# A nanobody against a bacterial antibiotic biosynthesis monooxygenase

The target is an antibiotic biosynthesis monooxygenase, or possibly one domain of it, with this sequence: MIVEIAELRVDPARHEEFGQALTQAVADVLSKAGGYRGHSILACMETPGRYVLQVNWETLEDHTVGFRESPAFAQWRAIIGPYFAQAPHVEHFVVKDARAN

The starting binder is a nanobody (VHH): QVQLQESGGGLVQAGGSLRLSCAVSGITVSTSYMYWYRQAPGKQRELVAIITKRGNAFYADSAKGRFTISRDNTKNTVYLQMDNLKPEDTAVYYCNADDDKRDYWGQGTQVTVSS

The predicted pose of the binder on its target:
């Protein structure tokens, strides 16, 4: 299992609209992708219009090939792509430690 | 510096065809996701077509069967062939690239379809 971390930057004046669009895109598209294992949408408290999307994937290739080479990726970009004010910054991580409370 | 330069827009009669080009420098089209978007006056920008790194093409419903995205890796150029054009296709068309790190936009090319 790996974690995708995506930093998304949108116009601060549209941040609430984007937050709704991102929530919808996850519900309708991302959550149905093969290898999807959960997500978090984080809105930065200090910087309106800065978001972090955290996605758990079973494998790296479930994201980079399975999702990004599929029609689902087109649906995803159609919903959220129009909002981007800056290029998204995306990296993938292996979990070293985690704890539920 | 990454640059995306659209060309091939213009005025065309309904039912006609245009081929848009996006000349790319600073990144490689074959290792990027390449997109065409369009924006009509007073409307939100909408996705038209994607070509993925592996060369898979996907289209918005409004473009299916009429538009074809393609690329020429030796010229580092992406194309949008637009056939059977309709007045509702009138918009500024934008080339967009995603190289997994950054999202780059061209300045757009105007397409006007007259009845």
């Amino acid at each position: 299992m790996i974690v995708e971390i995506a930093e998304l930057r949108v116009d601060p004046a549209r941040h609430e609209e984007f937050g709704q669009a991102l929530t919808q895109a996850v519900a309708d598209v991302l959550s149905k992708a093969g290898g999807y294992r959960g997500h978090s949408i984080l809105a930065c408290m200090e910087t309106p219009g800065r978001y972090v999307l955290q996605v758990n994937w079973e494998t790296l290739e479930d994201h980079t090939v399975g999702f990004r080479e599929s029609p689902a990726f087109a649906q995803w970009r159609a919903i959220i792509g129009p909002y981007f004010a800056q290029a998204p910054h995306v990296e993938h991580f292996v979990v070293k430690d985690a704890r539920a409370n | 510096q990454v640059q995306l330069q659209e060309s091939g827009g213009g005025l065309v009669q309904a039912g006609g065809s245009l081929r848009l080009s996006c000349a790319v420098s600073g990144i490689t089209v074959s290792t990027s996701y390449m997109y065409w978007y369009r924006q009509a006056p007073g409307k939100q920008r909408e996705l038209v077509a994607i070509i993925t790194k592996r060369g898979n093409a996907f289209y918005a419903d409004s473009a299916k069967g009429r538009f074809t995205i393609s690329r020429d890796n030796t010229k580092n150029t992406v194309y949008l062939q637009m056939d059977n054009l309709k007045p509702e296709d009138t918009a500024v068309y934008y080339c967009n690239a995603d190289d997994d790190k950054r999202d780059y936009w061209g300045q757009g090319t105007q397409v006007t379809v007259s009845s």

The site is largely helical. Target E69 faces the binder's CDR2 loop, target R68 and R77 pair with aspartates of CDR3, and target P71, F73, A74 and A78 offer nonpolar surface. Residues are numbered sequentially along each chain, without an antibody numbering scheme.

Every structure and binding effect described here is a computational prediction, not a measurement. Each trial edits the binder and is compared with the working design, the best so far.

## Trial 1: Positions 52 and 54

The edits, both in CDR2, are T to D at position 52 and R to S at position 54. T52 hydrogen-bonds to target E69. R54 lies against target V65 and E69, and its backbone also bonds to E69.

The pair greatly weakens predicted binding and is dropped. No reliable complex emerges. Aspartate probably repels E69, and serine lacks arginine's reach and charge, but their effects cannot be separated.

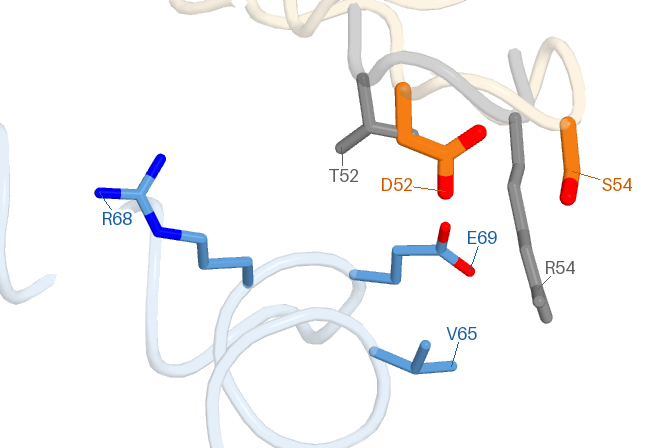
T to D at position 52 and R to S at position 54 near target V65, R68 and E69, with old side chains gray, new ones orange and target residues blue. These views use one predicted model apiece and draw its polar contacts as dashes; the discussion ignores those that don't recur across predictions.

## Trial 2: Positions 50 and 54

The edits are I to Y at position 50 and R to G at position 54. I50, also in CDR2, rests on target A74, and R54 contacts target V65 and E69.

Owing to these edits, the modelled complex weakens sharply, and its geometry becomes uncertain. Tyrosine may crowd the helix, while glycine removes a side chain and may loosen the loop. Neither is kept.

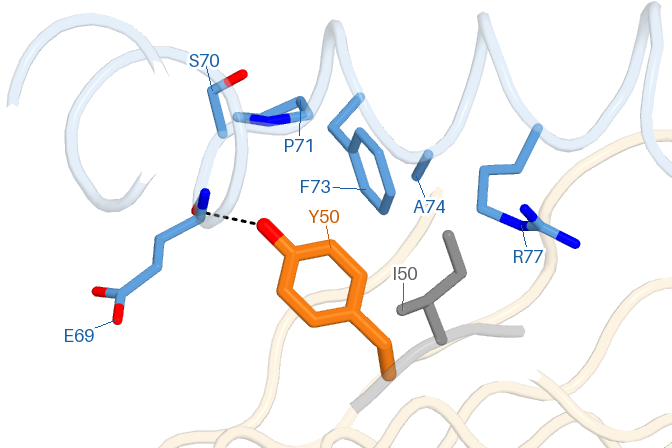
I to Y at position 50, with target F73, A74 and R77.

## Trial 3: Position 58

The edit is F to I at position 58 in CDR2, where the ring covers target E69, S70, P71 and A74.

Our model estimates that the edit diminishes binding, so F58 stays. The variant cannot be placed with confidence. In this setting, a shorter, branched side chain may cover the patch less well than a flat ring.

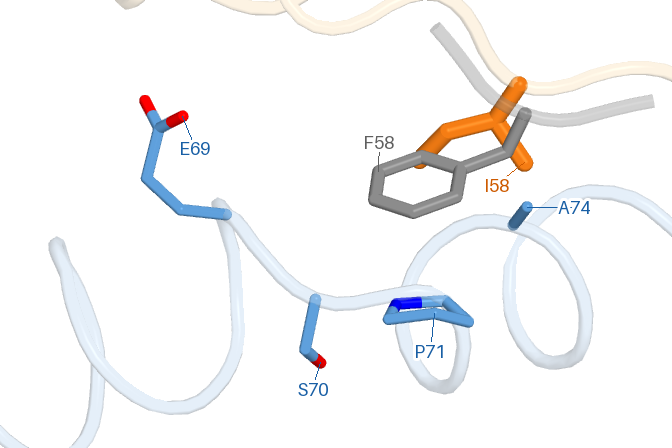
F to I at position 58, with target E69, S70, P71 and A74.

## Trial 4: Position 35

The edit is Y to L at position 35 in CDR1. The tyrosine presses against target F73 and R77.

The edit improves predicted binding and enters the working design. L35 touches only R77, so the contacts do not explain the gain. Perhaps the smaller side chain lets the surrounding surfaces settle together.

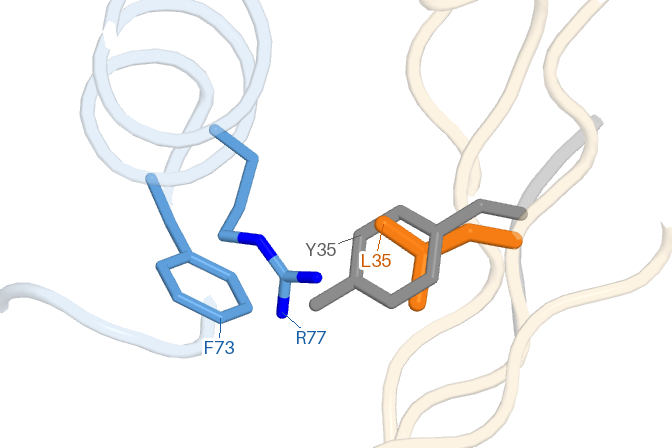
Y to L at position 35, with target F73 and R77.

## Trial 5: Position 58

The edit is F to Y at position 58, adding a hydroxyl to the ring that covers target E69, S70, P71 and A74.

With this edit, the modelled complex stays about as strong as before, and F58 is retained. Y58 hydrogen-bonds to the E69 backbone and still covers S70, P71 and A74. Elsewhere, binder Y37 reaches target R77 and G81, and binder Q44 bonds to target R14. The new hydrogen bonds may only repay the cost of shedding water.

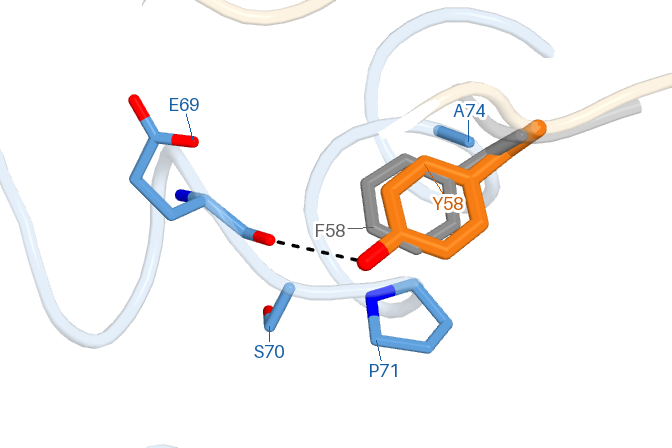
F to Y at position 58, with target E69, S70, P71 and A74.

## Trial 6: Position 54

The edit is R to P at position 54. The arginine contacts target V65 and E69 and makes a backbone hydrogen bond to E69.

Our model estimates that the edit greatly diminishes binding, and it is discarded. No dependable pose is found. Proline has no backbone NH to donate, constrains the loop and lacks arginine's long, charged side chain, and any of these could matter.

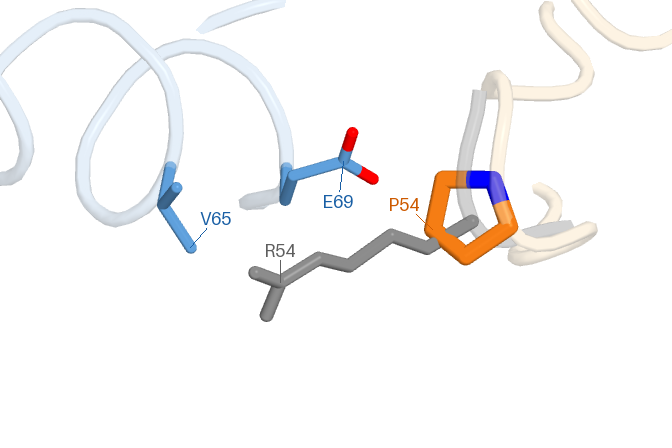
R to P at position 54, with target V65 and E69.

## Trial 7: Positions 33 and 56

The edits are Y to F at position 33 in CDR1 and N to L at position 56 in CDR2. Y33 leans on target R68 and F73, and N56 hydrogen-bonds to target E69.

The pair weakens predicted binding and is not carried forward. F33 keeps both neighbors and adds E69, but L56 only grazes E69. Binder Y37 gains a bond to target R77, while R54 loses target V65 and F58 loses E69. Leucine's inability to donate a side-chain hydrogen bond is a plausible cause, though it is not isolated.

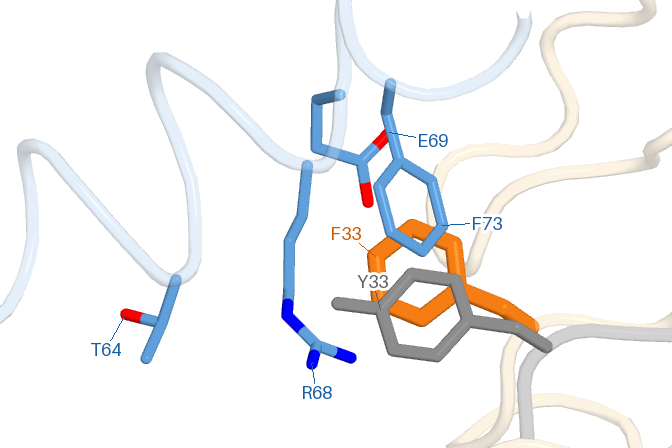
Y to F at position 33, with target R68, E69 and F73.

## Trial 8: Positions 50 and 101

The edits are I to W at position 50 and K to Q at position 101 in CDR3. I50 now sits against target F73 and A74, and K101 brushes target P88 and H89.

Owing to these edits, the modelled complex weakens severely, with no trustworthy arrangement of the chains. Both are dropped. As in trial 2, a large ring at position 50 may not fit, but in each case a second edit clouds the inference.

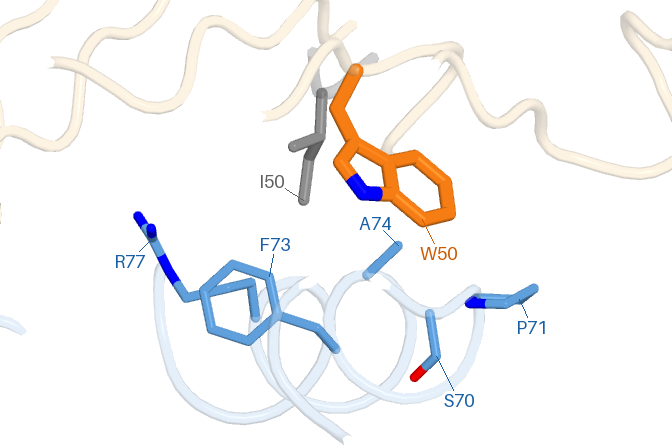
I to W at position 50, with target F73, A74 and R77.

## Trial 9: Positions 33 and 54

The edits are Y to R at position 33 and R to G at position 54. Y33 contacts target R68 and F73, and R54 contacts target V65 and E69.

Our model estimates that the pair greatly diminishes binding, so the working design stands. The pose is unresolved. R33 would bring positive charge beside target R68, and removing the R54 side chain could be costly in itself.

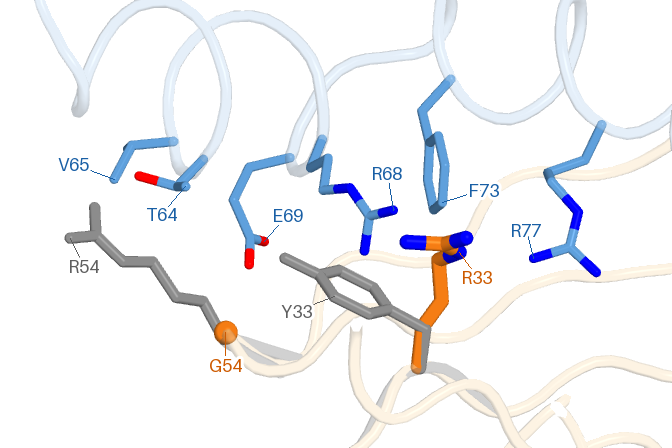
Y to R at position 33 and R to G at position 54, laid onto the earlier design's pose near target V65, R68, E69 and F73.

## Trial 10: Positions 33 and 58

The edits are Y to H at position 33 and F to I at position 58. Y33 meets target R68 and F73, and F58 spans target E69 through P71, along with A74.

The pair has little effect on predicted binding and is not adopted. H33 keeps the tyrosine's contacts, while I58 reaches only P71 and A74. Binder Y37 bonds to target R77, K101 pairs backbone to backbone with target V90, and R102 meets target H89. These gains may offset the reduced coverage. Given trial 3, the cost of I58 appears to depend on its surroundings.

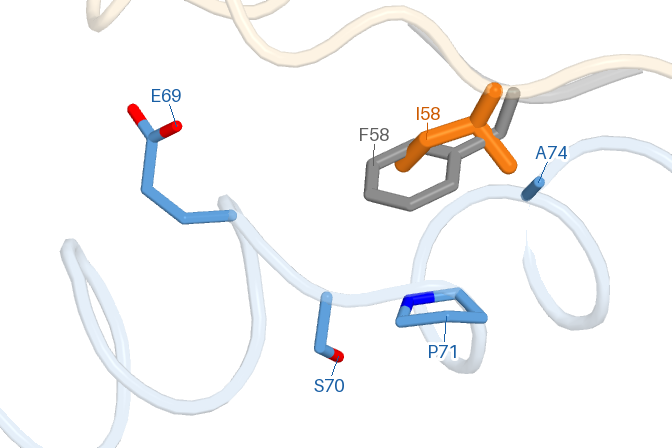
F to I at position 58, with target E69, S70, P71 and A74.

## Trial 11: Positions 33 and 96

The edits are Y to W at position 33 and N to Y at position 96 in CDR3. Y33 rests on target R68 and F73, and N96 hydrogen-bonds to target R77.

Owing to these edits, the modelled complex strengthens, and both join the working design. W33 keeps the packing and bonds to the R68 backbone, whereas Y96 only skims target R77, F84 and P88. Binder Y37 gains contact with target G81, and the backbones of K53 and K101 bond to target E69 and V90, respectively. Tryptophan's broad ring and NH donor could explain the gain, but Y96 may share the credit.

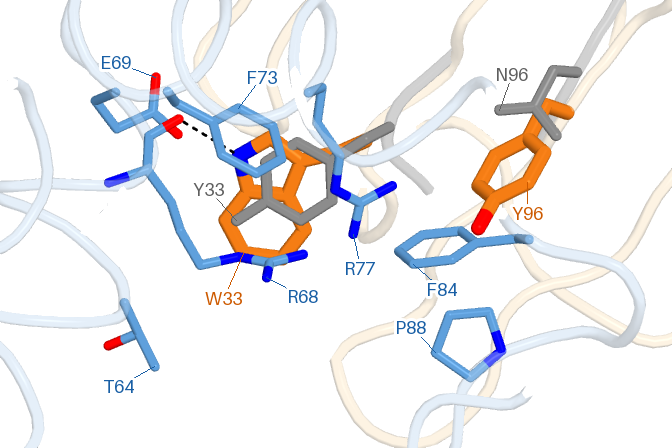
Y to W at position 33 and N to Y at position 96, with target R68, F73, R77, F84 and P88.

## Trial 12: Position 56

The edit is N to D at position 56, where the amide hydrogen-bonds to target E69.

Our model estimates that the edit greatly diminishes binding, so N56 stays. No convincing complex forms. The shape hardly changes, which points to chemistry: a donor becomes a negative charge facing another carboxylate.

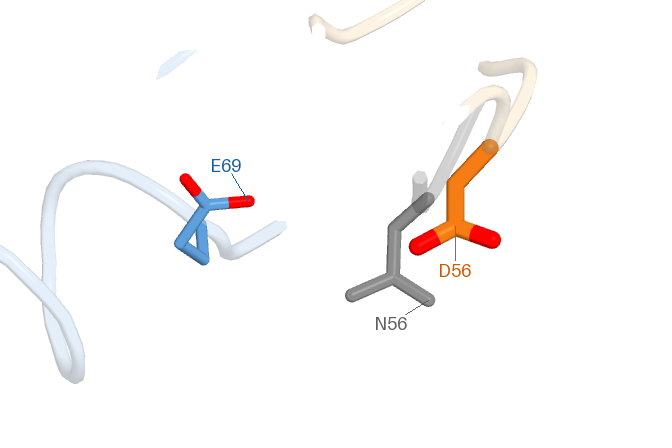
N to D at position 56, with target E69.

## Trial 13: Positions 58 and 100

The edits are F to Y at position 58 and D to G at position 100 in CDR3. F58 covers target E69, S70, P71 and A74. D100, initially salt-bridged to target R68, now only grazes it and target T64, V90 and H92.

The pair greatly improves predicted binding and is carried forward. Y58 keeps the ring's contacts and bonds to the E69 backbone, while G100 makes little contact. Binder K101 now lies along target H89 and E91 and forms a salt bridge with E91, although D103 loses a backbone bond to target P88.

Glycine may free the loop, and losing a negative charge may ease its approach to E91. Y58 alone makes little difference in trial 5, which hints at a role for G100, but the working design has changed since then.

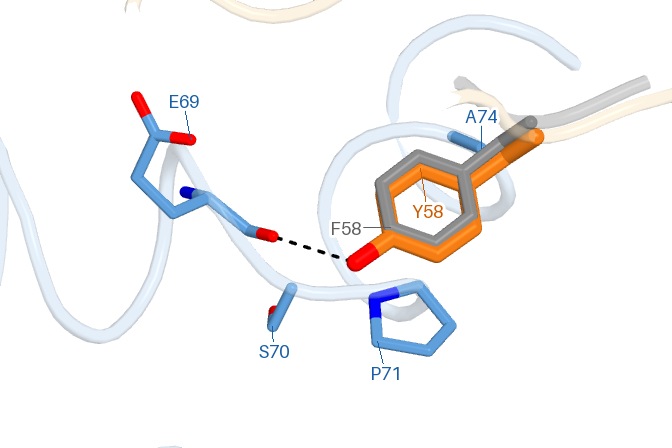
F to Y at position 58, with target E69, S70, P71 and A74.

## Trial 14: Position 102

The edit is R to V at position 102 in CDR3. The arginine lies against target H89.

With this edit, the modelled complex holds much as before, and R102 is retained. V102 has only glancing contact with target P88 and H89, suggesting that this side chain contributes little.

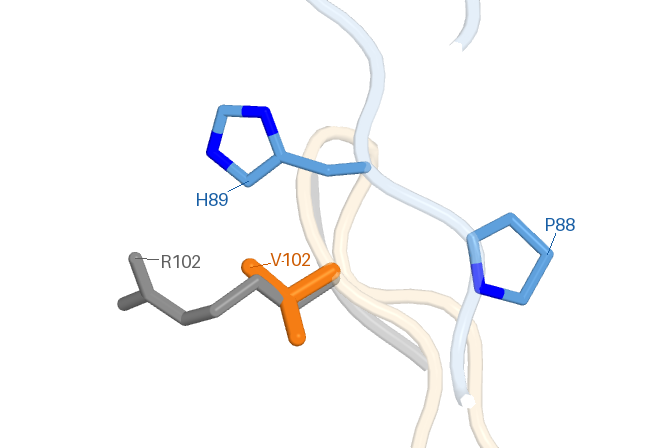
R to V at position 102, with target P88 and H89.

## Trial 15: Position 98

The edit is D to T at position 98 in CDR3. The aspartate forms salt bridges with target R68 and R77.

Our model estimates that the edit greatly diminishes binding, and it is discarded. T98 scarcely reaches R68, and the bridges are gone. A neutral hydroxyl probably cannot replace a carboxylate between these arginines.

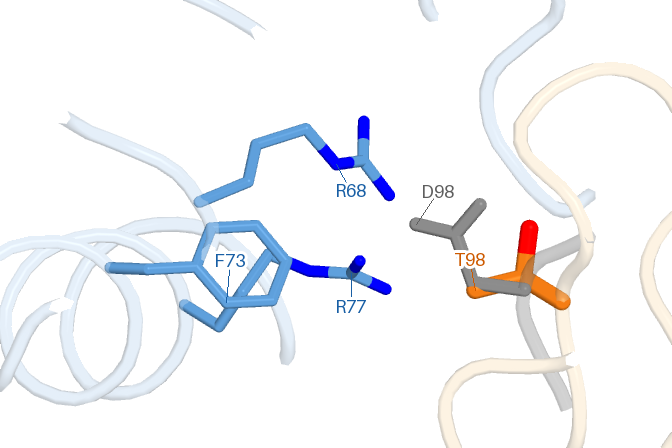
D to T at position 98, with target R68, F73 and R77.

## Trial 16: Positions 33 and 56

The edits are W to Y at position 33 and N to V at position 56. W33 contacts target R68 and F73 and bonds to the R68 backbone. N56 bonds to target E69.

The pair greatly weakens predicted binding and is dropped. Y33 keeps the packing and bonds to E69 and the target T64 backbone, but V56 has no stable contact. Binder R54 loses target V65, and K101 loses target H89 and its bridge to E91. Removing the donor at position 56 is again a likely cost, though the smaller ring may contribute.

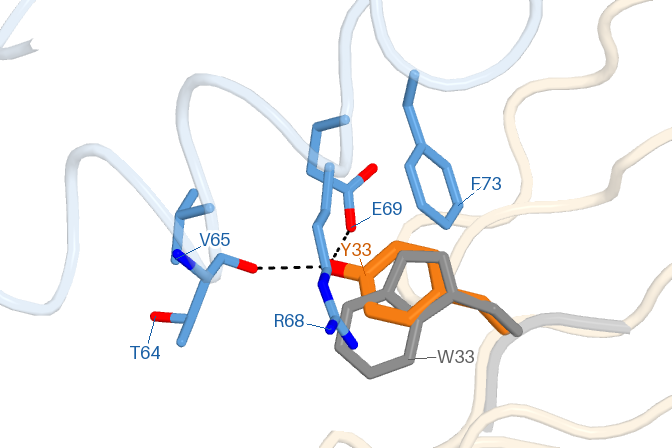
W to Y at position 33, with target T64, R68, E69 and F73.

## Trial 17: Position 54

The edit is R to Y at position 54, where arginine lies along target V65 and E69 and bonds to E69 through its backbone.

Owing to this edit, the modelled complex weakens sharply and has no well-defined pose, so R54 stays. Tyrosine retains a backbone NH, which suggests that the side chain itself matters. Arginine's flexible reach and positive charge near E69 would account for every replacement tried here.

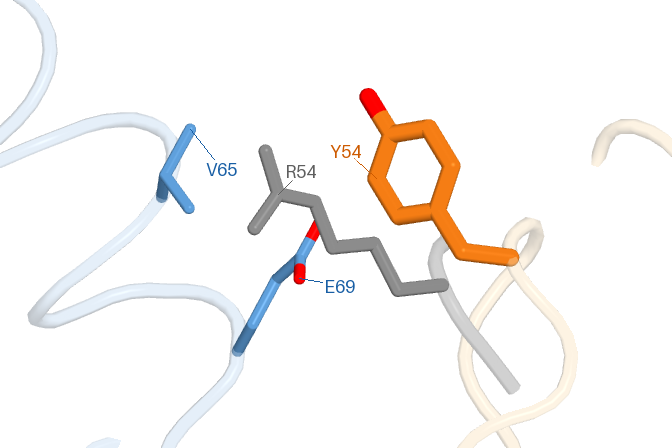
R to Y at position 54, with target V65 and E69.

## What the target wants from a binder

The best design comes from trial 13 and differs from the start by W33, L35, Y58, Y96 and G100. It is predicted to bind far better, with a confidently modelled interface.

Its sequence is: QVQLQESGGGLVQAGGSLRLSCAVSGITVSTSWMLWYRQAPGKQRELVAIITKRGNAYYADSAKGRFTISRDNTKNTVYLQMDNLKPEDTAVYYCYADDGKRDYWGQGTQVTVSS

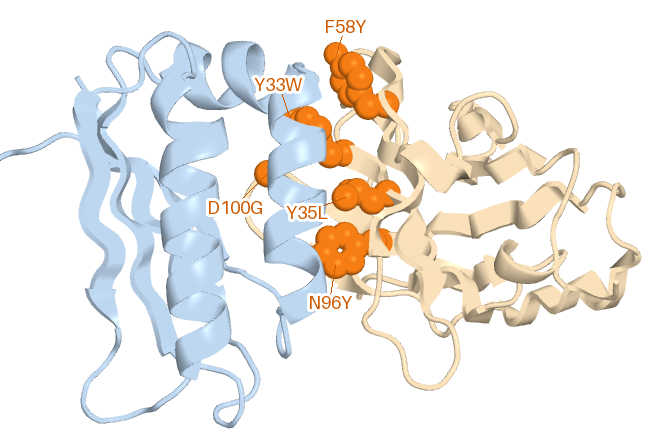
The whole final complex, with the target pale blue, the binder pale orange and the side chains that differ from the start as orange spheres.

The predictions favor surrounding target E69 with hydrogen-bond donors: the side chains of binder T52 and N56 and the backbones of K53 and R54, with arginine kept at position 54. Target R68 and R77 call for negative charge, supplied by binder D98 and, at R77, also by D103. Binder K101 complements target E91 and pairs with the V90 backbone.

Along the helical surface, the predictions favor leucine over tyrosine at binder position 35, with I50 retained against target F73 and A74. Rings that can also bond to the target's backbone suit positions 33 and 58. W33 and Y58 each arrive with a partner edit, Y96 and G100 respectively, so their individual worth is uncertain. Position 102 appears tolerant.

The clearest predicted penalties come from putting an acid at position 56, replacing R54 or removing the charge of D98. Paired edits also caution against an acid at position 52, nonpolar residues at 56, large rings at 50 and arginine at 33.